# Side-chain swaps in a minibinder against a phage connector protein

The target is a phage gp6-like head-tail connector protein from Bacillota.

Target sequence: MSTDTILELVKAREGISSNVRDTYLLAIINGVIRELENEKSIALDEKDANHLMFIVDYTSWRYNNRDSDNMPRHLQYRLHNLIIQYREVPVNELE

Starting minibinder sequence: SSKKLRKALKTMFKFAEANDLEGFKRFASSVYRDYEGDPDFVRRLTSYFDIFLDYFESQLAAARRAASQ

Predicted starting complex, target first:
Amino acid sequence: MSTDTILELVKAREGISSNVRDTYLLAIINGVIRELENEKSIALDEKDANHLMFIVDYTSWRYNNRDSDNMPRHLQYRLHNLIIQYREVPVNELE
Amino acid sequence: SSKKLRKALKTMFKFAEANDLEGFKRFASSVYRDYEGDPDFVRRLTSYFDIFLDYFESQLAAARRAASQ
């Protein structure tokens, strides 16, 4: 998954013009990717626009809401759809 | 040089958030005219067009599946 592309899209979405927070933003991006792959068992594909755009939107939310554990409902629906459509087999990886 | 790209991408995100495919298409078509003097910018910006178009298509496909079930 191309983190440089994701970083550029996040910065564009948030209106960030400087590089001062790039390391922090990349840490959030990598955390989101690890969560999706390891905790949700999603087979991420860098050519899939749904994967890319979700990572961008979730990173942007994390950036603006770093003290909150409550993902907004619209992101929860999109995550649910990603899990159903792109979940790696087998299902017993829920442990 | 990245500032111009970031402004253009922000505009594309506004169309995506509004689910405005026609606005996005008009913007995308205008890029070649408005930025013809900066081919590196045009090449970089247009490389993002497929991501956004695929996103719009995914949204239409999801809506069709919901309507058929």

Every structure and every effect on binding described here comes from a model's predictions, and none has been measured.

Candidate 1. The starting design is the first incumbent, the best design so far, and it receives L5F+R6T+F52Y. On binder helix 1, L5 grazes target E8, while R6 rests against target A12 and S17 and hydrogen bonds to the backbone of target I16 and S17. On helix 3, F52 lies against target L9 and M53. Predicted binding is weaker, and the swaps are dropped. The model cannot place this variant reliably, so there are no new contacts to read. Threonine may be too short to reach the target's loop, or the tyrosine hydroxyl may suit a greasy surface poorly, but the effects cannot be separated.

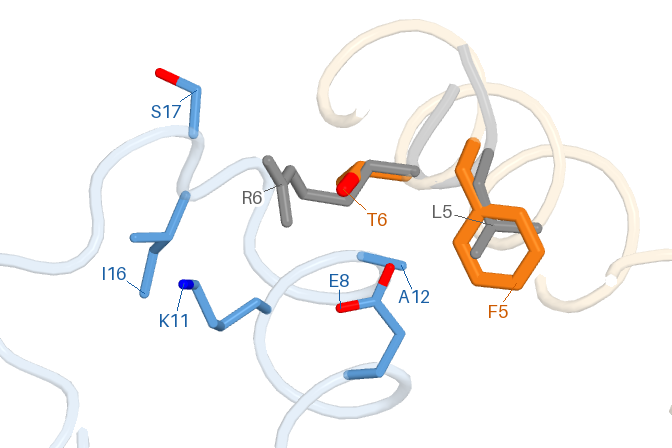
R6T and L5F are laid onto the earlier design's pose near target E8, K11, A12, I16 and S17, with old side chains in gray, new ones in orange and target residues in blue. In every panel, a dashed line is a polar contact in that particular model; some don't hold up in repeat predictions, and the text doesn't count them.

Candidate 2. R65K exchanges one positive side chain for another near the end of binder helix 3, where the arginine just brushes target Q85. Predicted binding is essentially unchanged, so the incumbent stays. The lysine finds no lasting partner on the target. This position probably lies too far out on the rim for a conservative swap to matter.

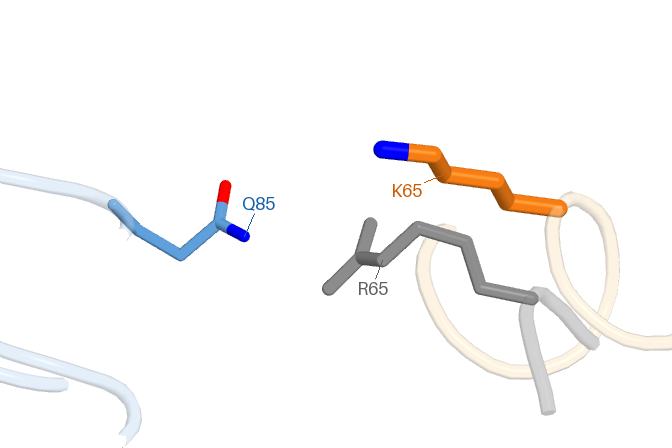
R65K is shown beside target Q85.

Candidate 3. L5F now comes alone, enlarging the helix 1 leucine that skims target E8. It makes no clear difference to predicted binding and is not kept. The phenylalanine touches target E8 just as lightly, so its extra bulk adds no real packing. This suggests that the loss in candidate 1 owes more to R6T, F52Y or the combination than to L5F itself.

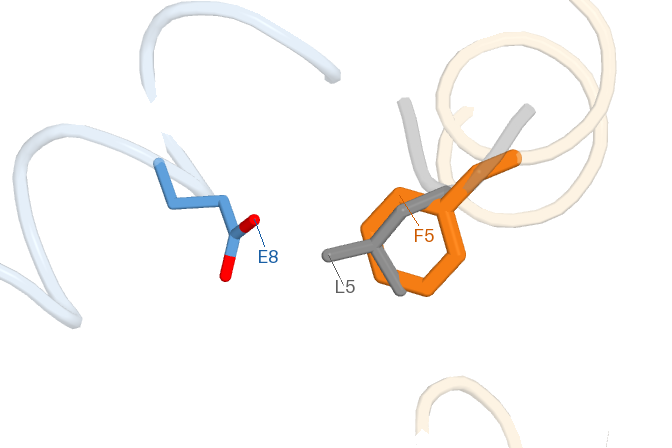
L5F is shown next to target E8.

Candidate 4. F13W+A16R+Y48E alters both of the binder helices that face the target. On helix 1, F13 nestles among target L9, R13, M53 and V56, and A16 just reaches target M53. On helix 3, Y48 leans on target E8 and L9. The result is weaker predicted binding, and the incumbent holds. With no trustworthy model of the complex, only general chemistry offers reasons. Tryptophan may crowd the site, arginine brings a positive charge toward a nonpolar patch, and glutamate puts a negative charge near target E8. Any of these could contribute.

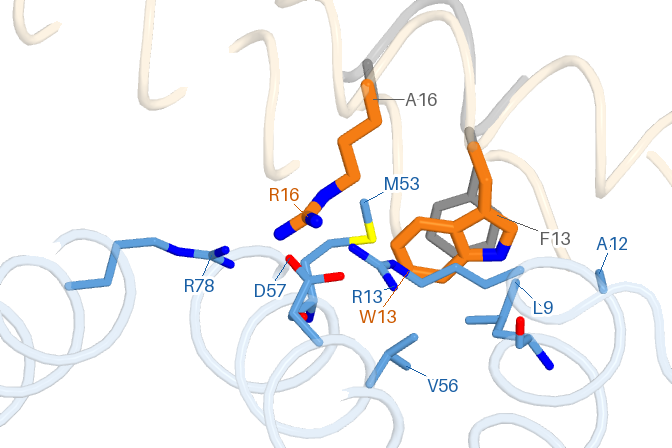
F13W and A16R are laid onto the earlier design's pose, among target residues including L9, R13, M53 and V56.

Candidate 5. K10T shortens a helix 1 lysine that makes glancing contact with target A12 and G15. Predicted binding stays about level, and the lysine is retained. The threonine does form a hydrogen bond to the backbone of target A12. Its benefit may be offset by the cost of taking polar groups out of water, or by threonine's poorer fit in a helix. An added hydrogen bond does not automatically make a better design.

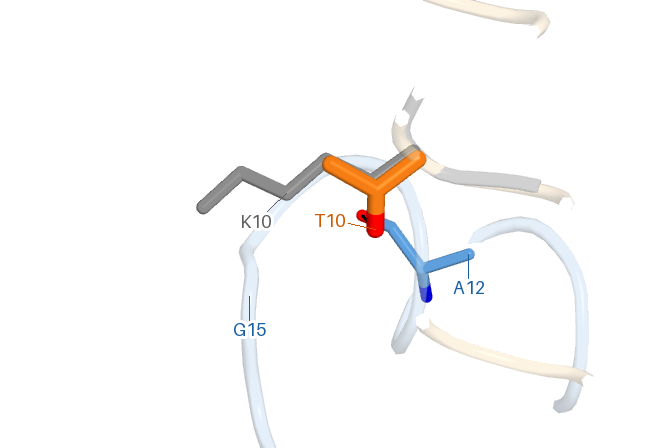
K10T appears with target A12 and G15.

Candidate 6. F52M puts a flexible, nonpolar chain in place of the helix 3 ring that presses on target L9 and M53. Predicted binding is much stronger, and this design becomes the incumbent. The methionine packs against target M53 only. Elsewhere, binder R6 stops packing against target S17, and binder E17 loses its salt bridge to target R13. These lost contacts do not explain the gain. One possibility is that methionine adapts to the surface more easily than a rigid ring does in this version of the binder.

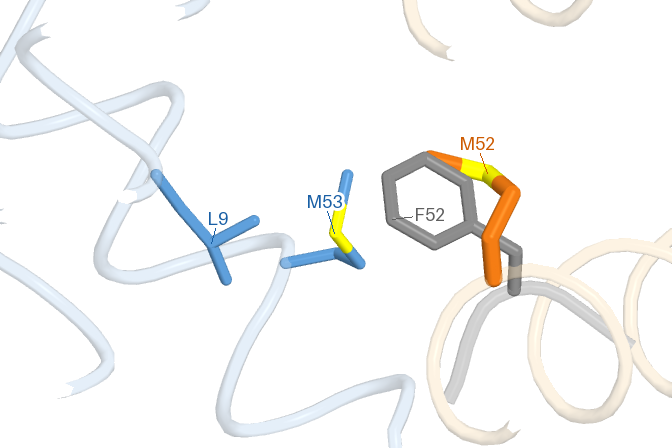
F52M is shown with target L9 and M53.

Candidate 7. A8V+E17D+M52F changes two helix 1 residues and returns position 52 to phenylalanine. In the incumbent, neither A8 nor E17 keeps a steady hold on the target, and M52 sits against target M53. Predicted binding is stronger, so all three swaps are carried forward. Binder D17 forms a salt bridge with target R13, F52 again covers target L9 and M53, and V8 has no consistent target contact. Binder R6 gains packing against target K11 and A12, and binder L9 against target L9, while binder L5 and Y48 lose theirs against target E8. The new incumbent differs from the start only by A8V+E17D, so that pair accounts for its advantage over the start. The shorter acid may hold the salt bridge in a better geometry, or valine may adjust how helix 1 sits, but neither is tested alone.

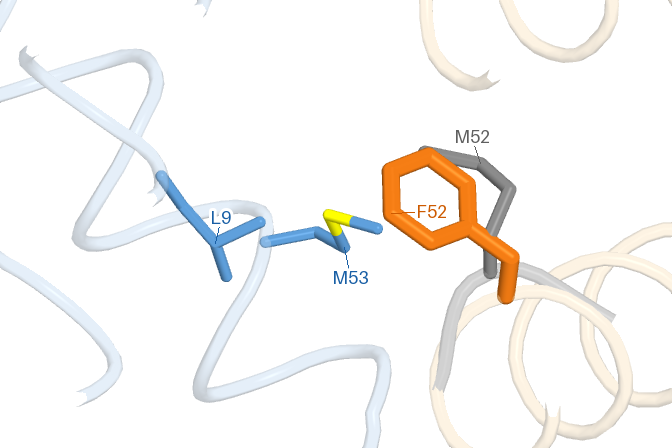
M52F is shown against target L9 and M53.

Candidate 8. F13D places a small acid on helix 1 where the phenylalanine contacts target L9, R13, M53 and V56. Predicted binding weakens, and F13 stays. The aspartate makes a salt bridge with target R13, and binder K10 gains a hydrogen bond to that residue's backbone, but binder D17 loses its own bridge to it. In effect, one salt bridge replaces another while the ring's nonpolar packing disappears, which probably explains the loss.

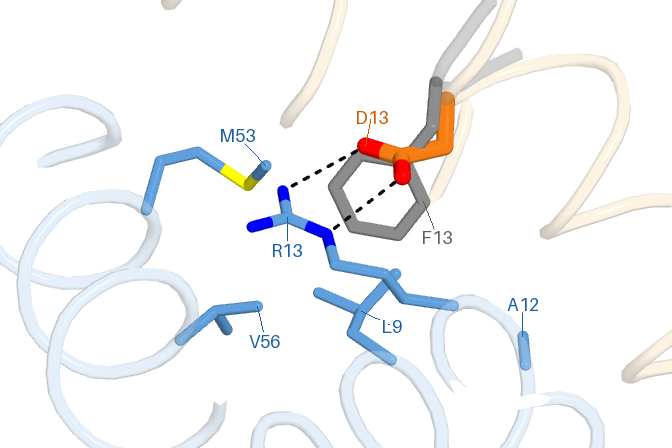
F13D is shown among target L9, A12, R13, M53 and V56.

Candidate 9. L9F+K10Y+F13Y lines helix 1 with new aromatic side chains. Beforehand, binder L9 packs against target L9 and A12, K10 lightly touches target A12, R13 and G15, and F13 occupies its patch of target L9, R13, M53 and V56. This time predicted binding is much weaker, and the incumbent is unchanged. No dependable bound arrangement emerges. The rings may be too bulky together for the helix to lie close, or the hydroxyl at position 13 may be buried without a partner, but no single swap can be blamed.

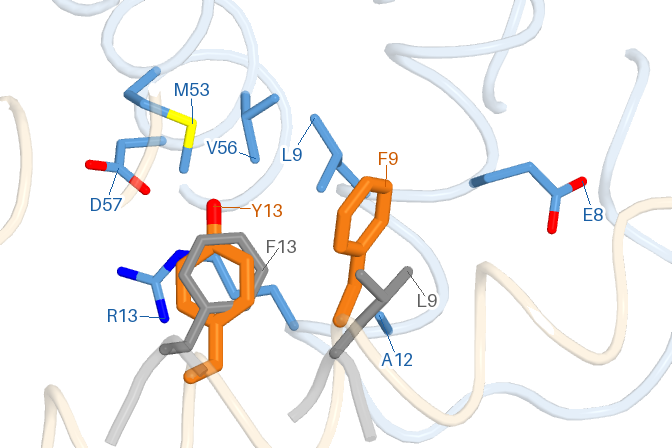
F13Y and L9F appear with target residues including L9, A12, R13, M53 and V56.

Candidate 10. R6W replaces a helix 1 arginine that, in the incumbent, forms a salt bridge with target E8, packs against target K11 and A12, and hydrogen bonds to the backbone of target S17. Its charge also sits close to the like charge of target K11. The swap gives weaker predicted binding and is set aside. Tryptophan lies against target A12, G15 and S17 but makes neither the salt bridge nor the hydrogen bond. Those polar contacts seem to be worth more than the ring's packing and any relief from charge repulsion.

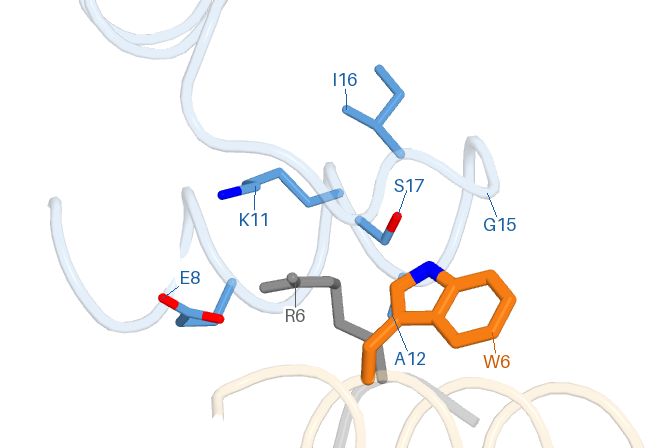
R6W is shown with target E8, K11, A12, G15, I16 and S17.

Candidate 11. R44E reverses the charge of a helix 3 residue that only grazes target E8. Predicted binding is about the same, and the arginine remains. The glutamate makes no persistent contact with the target. An acid near another acid might be expected to hurt, but this one probably has room to point into solvent, and the arginine it replaces appears to contribute little in this design.

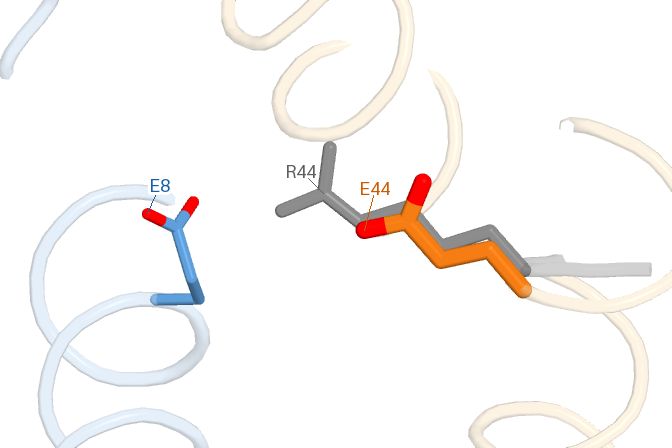
R44E is shown near target E8.

Candidate 12. F13E tries a longer acid in place of the helix 1 ring that spans target L9, R13, M53 and V56. Much weaker predicted binding follows, and the incumbent stands. The glutamate keeps some packing against target L9 and R13, and it engages the latter through both a salt bridge and a backbone hydrogen bond. Binder K10 also settles onto target A12. However, binder D17 loses its salt bridge, and position 13 no longer packs against target M53 and V56. As with aspartate, polar contacts appear to be a poor substitute for covering this hydrophobic patch, though the contacts do not show why glutamate costs more.

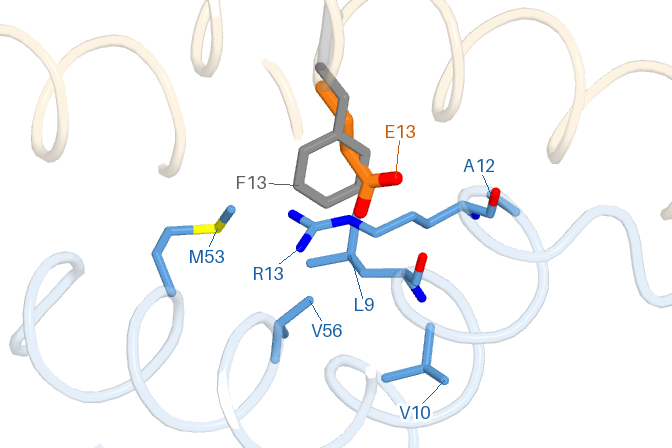
F13E is shown among target L9, V10, A12, R13, M53 and V56.

Candidate 13. S2D+N19L+Y48L changes binder S2 in helix 1 and N19 in a loop, neither in steady contact with the target, along with helix 3 Y48, which rests on target L9. Predicted binding comes out much weaker, so none of the swaps is kept. Binder D2 brushes target E8, L19 has no stable partner, and L48 only just reaches target T5. Packing shifts elsewhere too: binder L5 gains target E8, F13 gains target A12, and I51 takes over target A49 from Y55. Losing the tyrosine's packing is a plausible cause, as is bringing an acid near target E8, but the combination leaves this open.

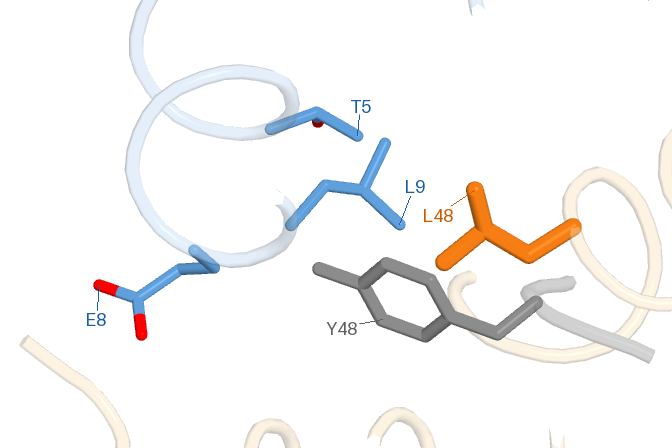
Y48L is shown with target T5, E8 and L9.

Candidate 14. F49Y adds a hydroxyl to a helix 3 ring that has no regular contact with the target. Predicted binding strengthens, making this the new incumbent. The tyrosine does not engage the target either, but other binder residues change their contacts. R44 forms a salt bridge with target E8, and R6 and Y48 both pack against that same glutamate, while binder L9 loses its packing with target L9. The effect is probably indirect, perhaps a small shift in the binder's helices that draws these side chains around target E8.

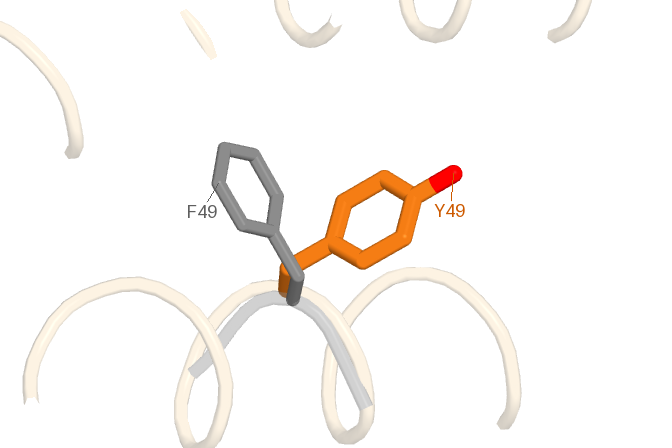
F49Y is shown with no target residue close enough to be drawn.

Candidate 15. F13D+R44K+I51A changes helix 1 F13, now packed against target L9, R13 and M53, together with two helix 3 residues: R44, which pairs with target E8, and I51, which lies on target L52. Predicted binding is far weaker, and the incumbent keeps its place. The model settles on no reliable complex. F13D is already unfavorable alone in candidate 8, so it likely contributes here. Trimming I51 could remove more nonpolar contact, and lysine may pair less well than arginine, but their shares are unknown.

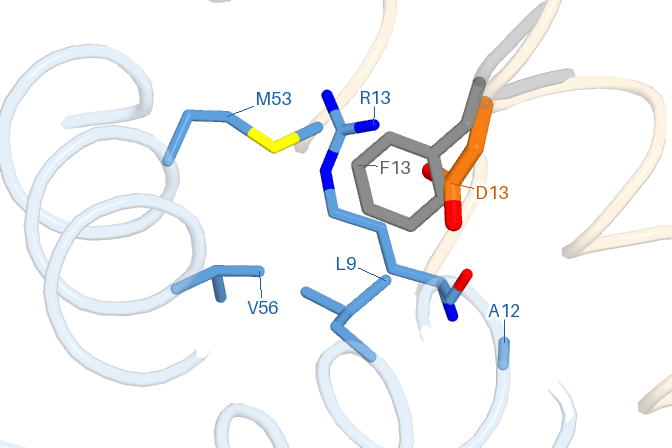
F13D is laid onto the earlier design's pose, with target L9, A12, R13, M53 and V56.

Candidate 16. F13A cuts the helix 1 ring that sits against target L9, R13 and M53 down to a methyl group. This leaves predicted binding much weaker, and the swap is rejected. Alanine makes only faint contact with target R13. Binder I51 picks up packing against target M53, while R6 loses its hydrogen bond to the backbone of target I16. Since alanine adds no charge, the simplest reading of this swap and the two acidic ones is that the ring's packing is what matters.

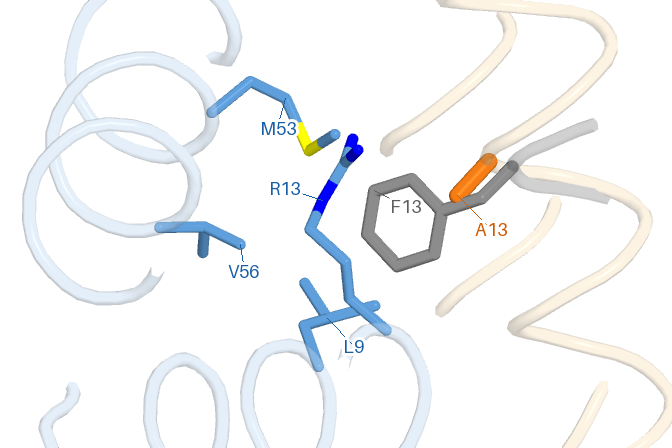
F13A is shown with target L9, R13, M53 and V56.

The best design overall is candidate 14. It carries A8V+E17D+F49Y relative to the starting design, and its predicted binding is much stronger than that of the start, with a confidently modelled interface.

Final sequence: SSKKLRKVLKTMFKFADANDLEGFKRFASSVYRDYEGDPDFVRRLTSYYDIFLDYFESQLAAARRAASQ

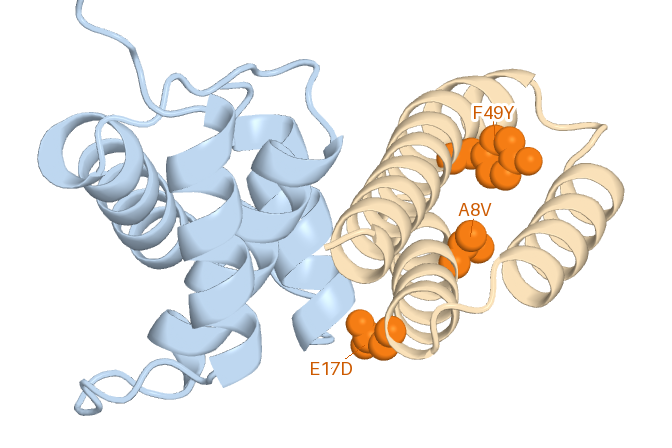
The whole final complex is shown with the target in pale blue, the binder in pale orange and the side chains that differ from the start as orange spheres.

The predictions favor a binder that covers the target's nonpolar surface around L9, A12, L52 and M53 with side chains from helices 1 and 3. The clearest preference is for phenylalanine at binder position 13. Around it, binder L9 meets target A12, Y48 meets target E8 and L9, I51 meets target L52, and Y55 meets target A49 and M53, although none of these is varied alone. Position 52 suits a sizeable nonpolar residue against target M53. The final design has phenylalanine there, but methionine is strongly favored in the starting background and is untested alongside the later swaps.

At the edges of that surface, the predictions favor matched polar contacts. Arginine at binder position 6 pairs with target E8 and hydrogen bonds to the backbone of target I16 and S17, while aspartate at 17 pairs with target R13. Binder R44 also pairs with target E8 in the final model, though its charge makes little difference before F49Y. Residues outside the interface deserve attention as well: tyrosine at 49 helps on its own, and valine at 8 is part of a favorable pair with D17.

The swaps to avoid are an acid or alanine at position 13 and tryptophan at position 6. Combinations that crowd helix 1 with larger rings or replace Y48 also weaken predicted binding, with the individual causes less certain. The single swaps tried at lightly touching positions 5, 10 and 65 change little. Above all, the predictions favor keeping the central hydrophobic packing intact, even when giving it up would offer a new salt bridge or hydrogen bond.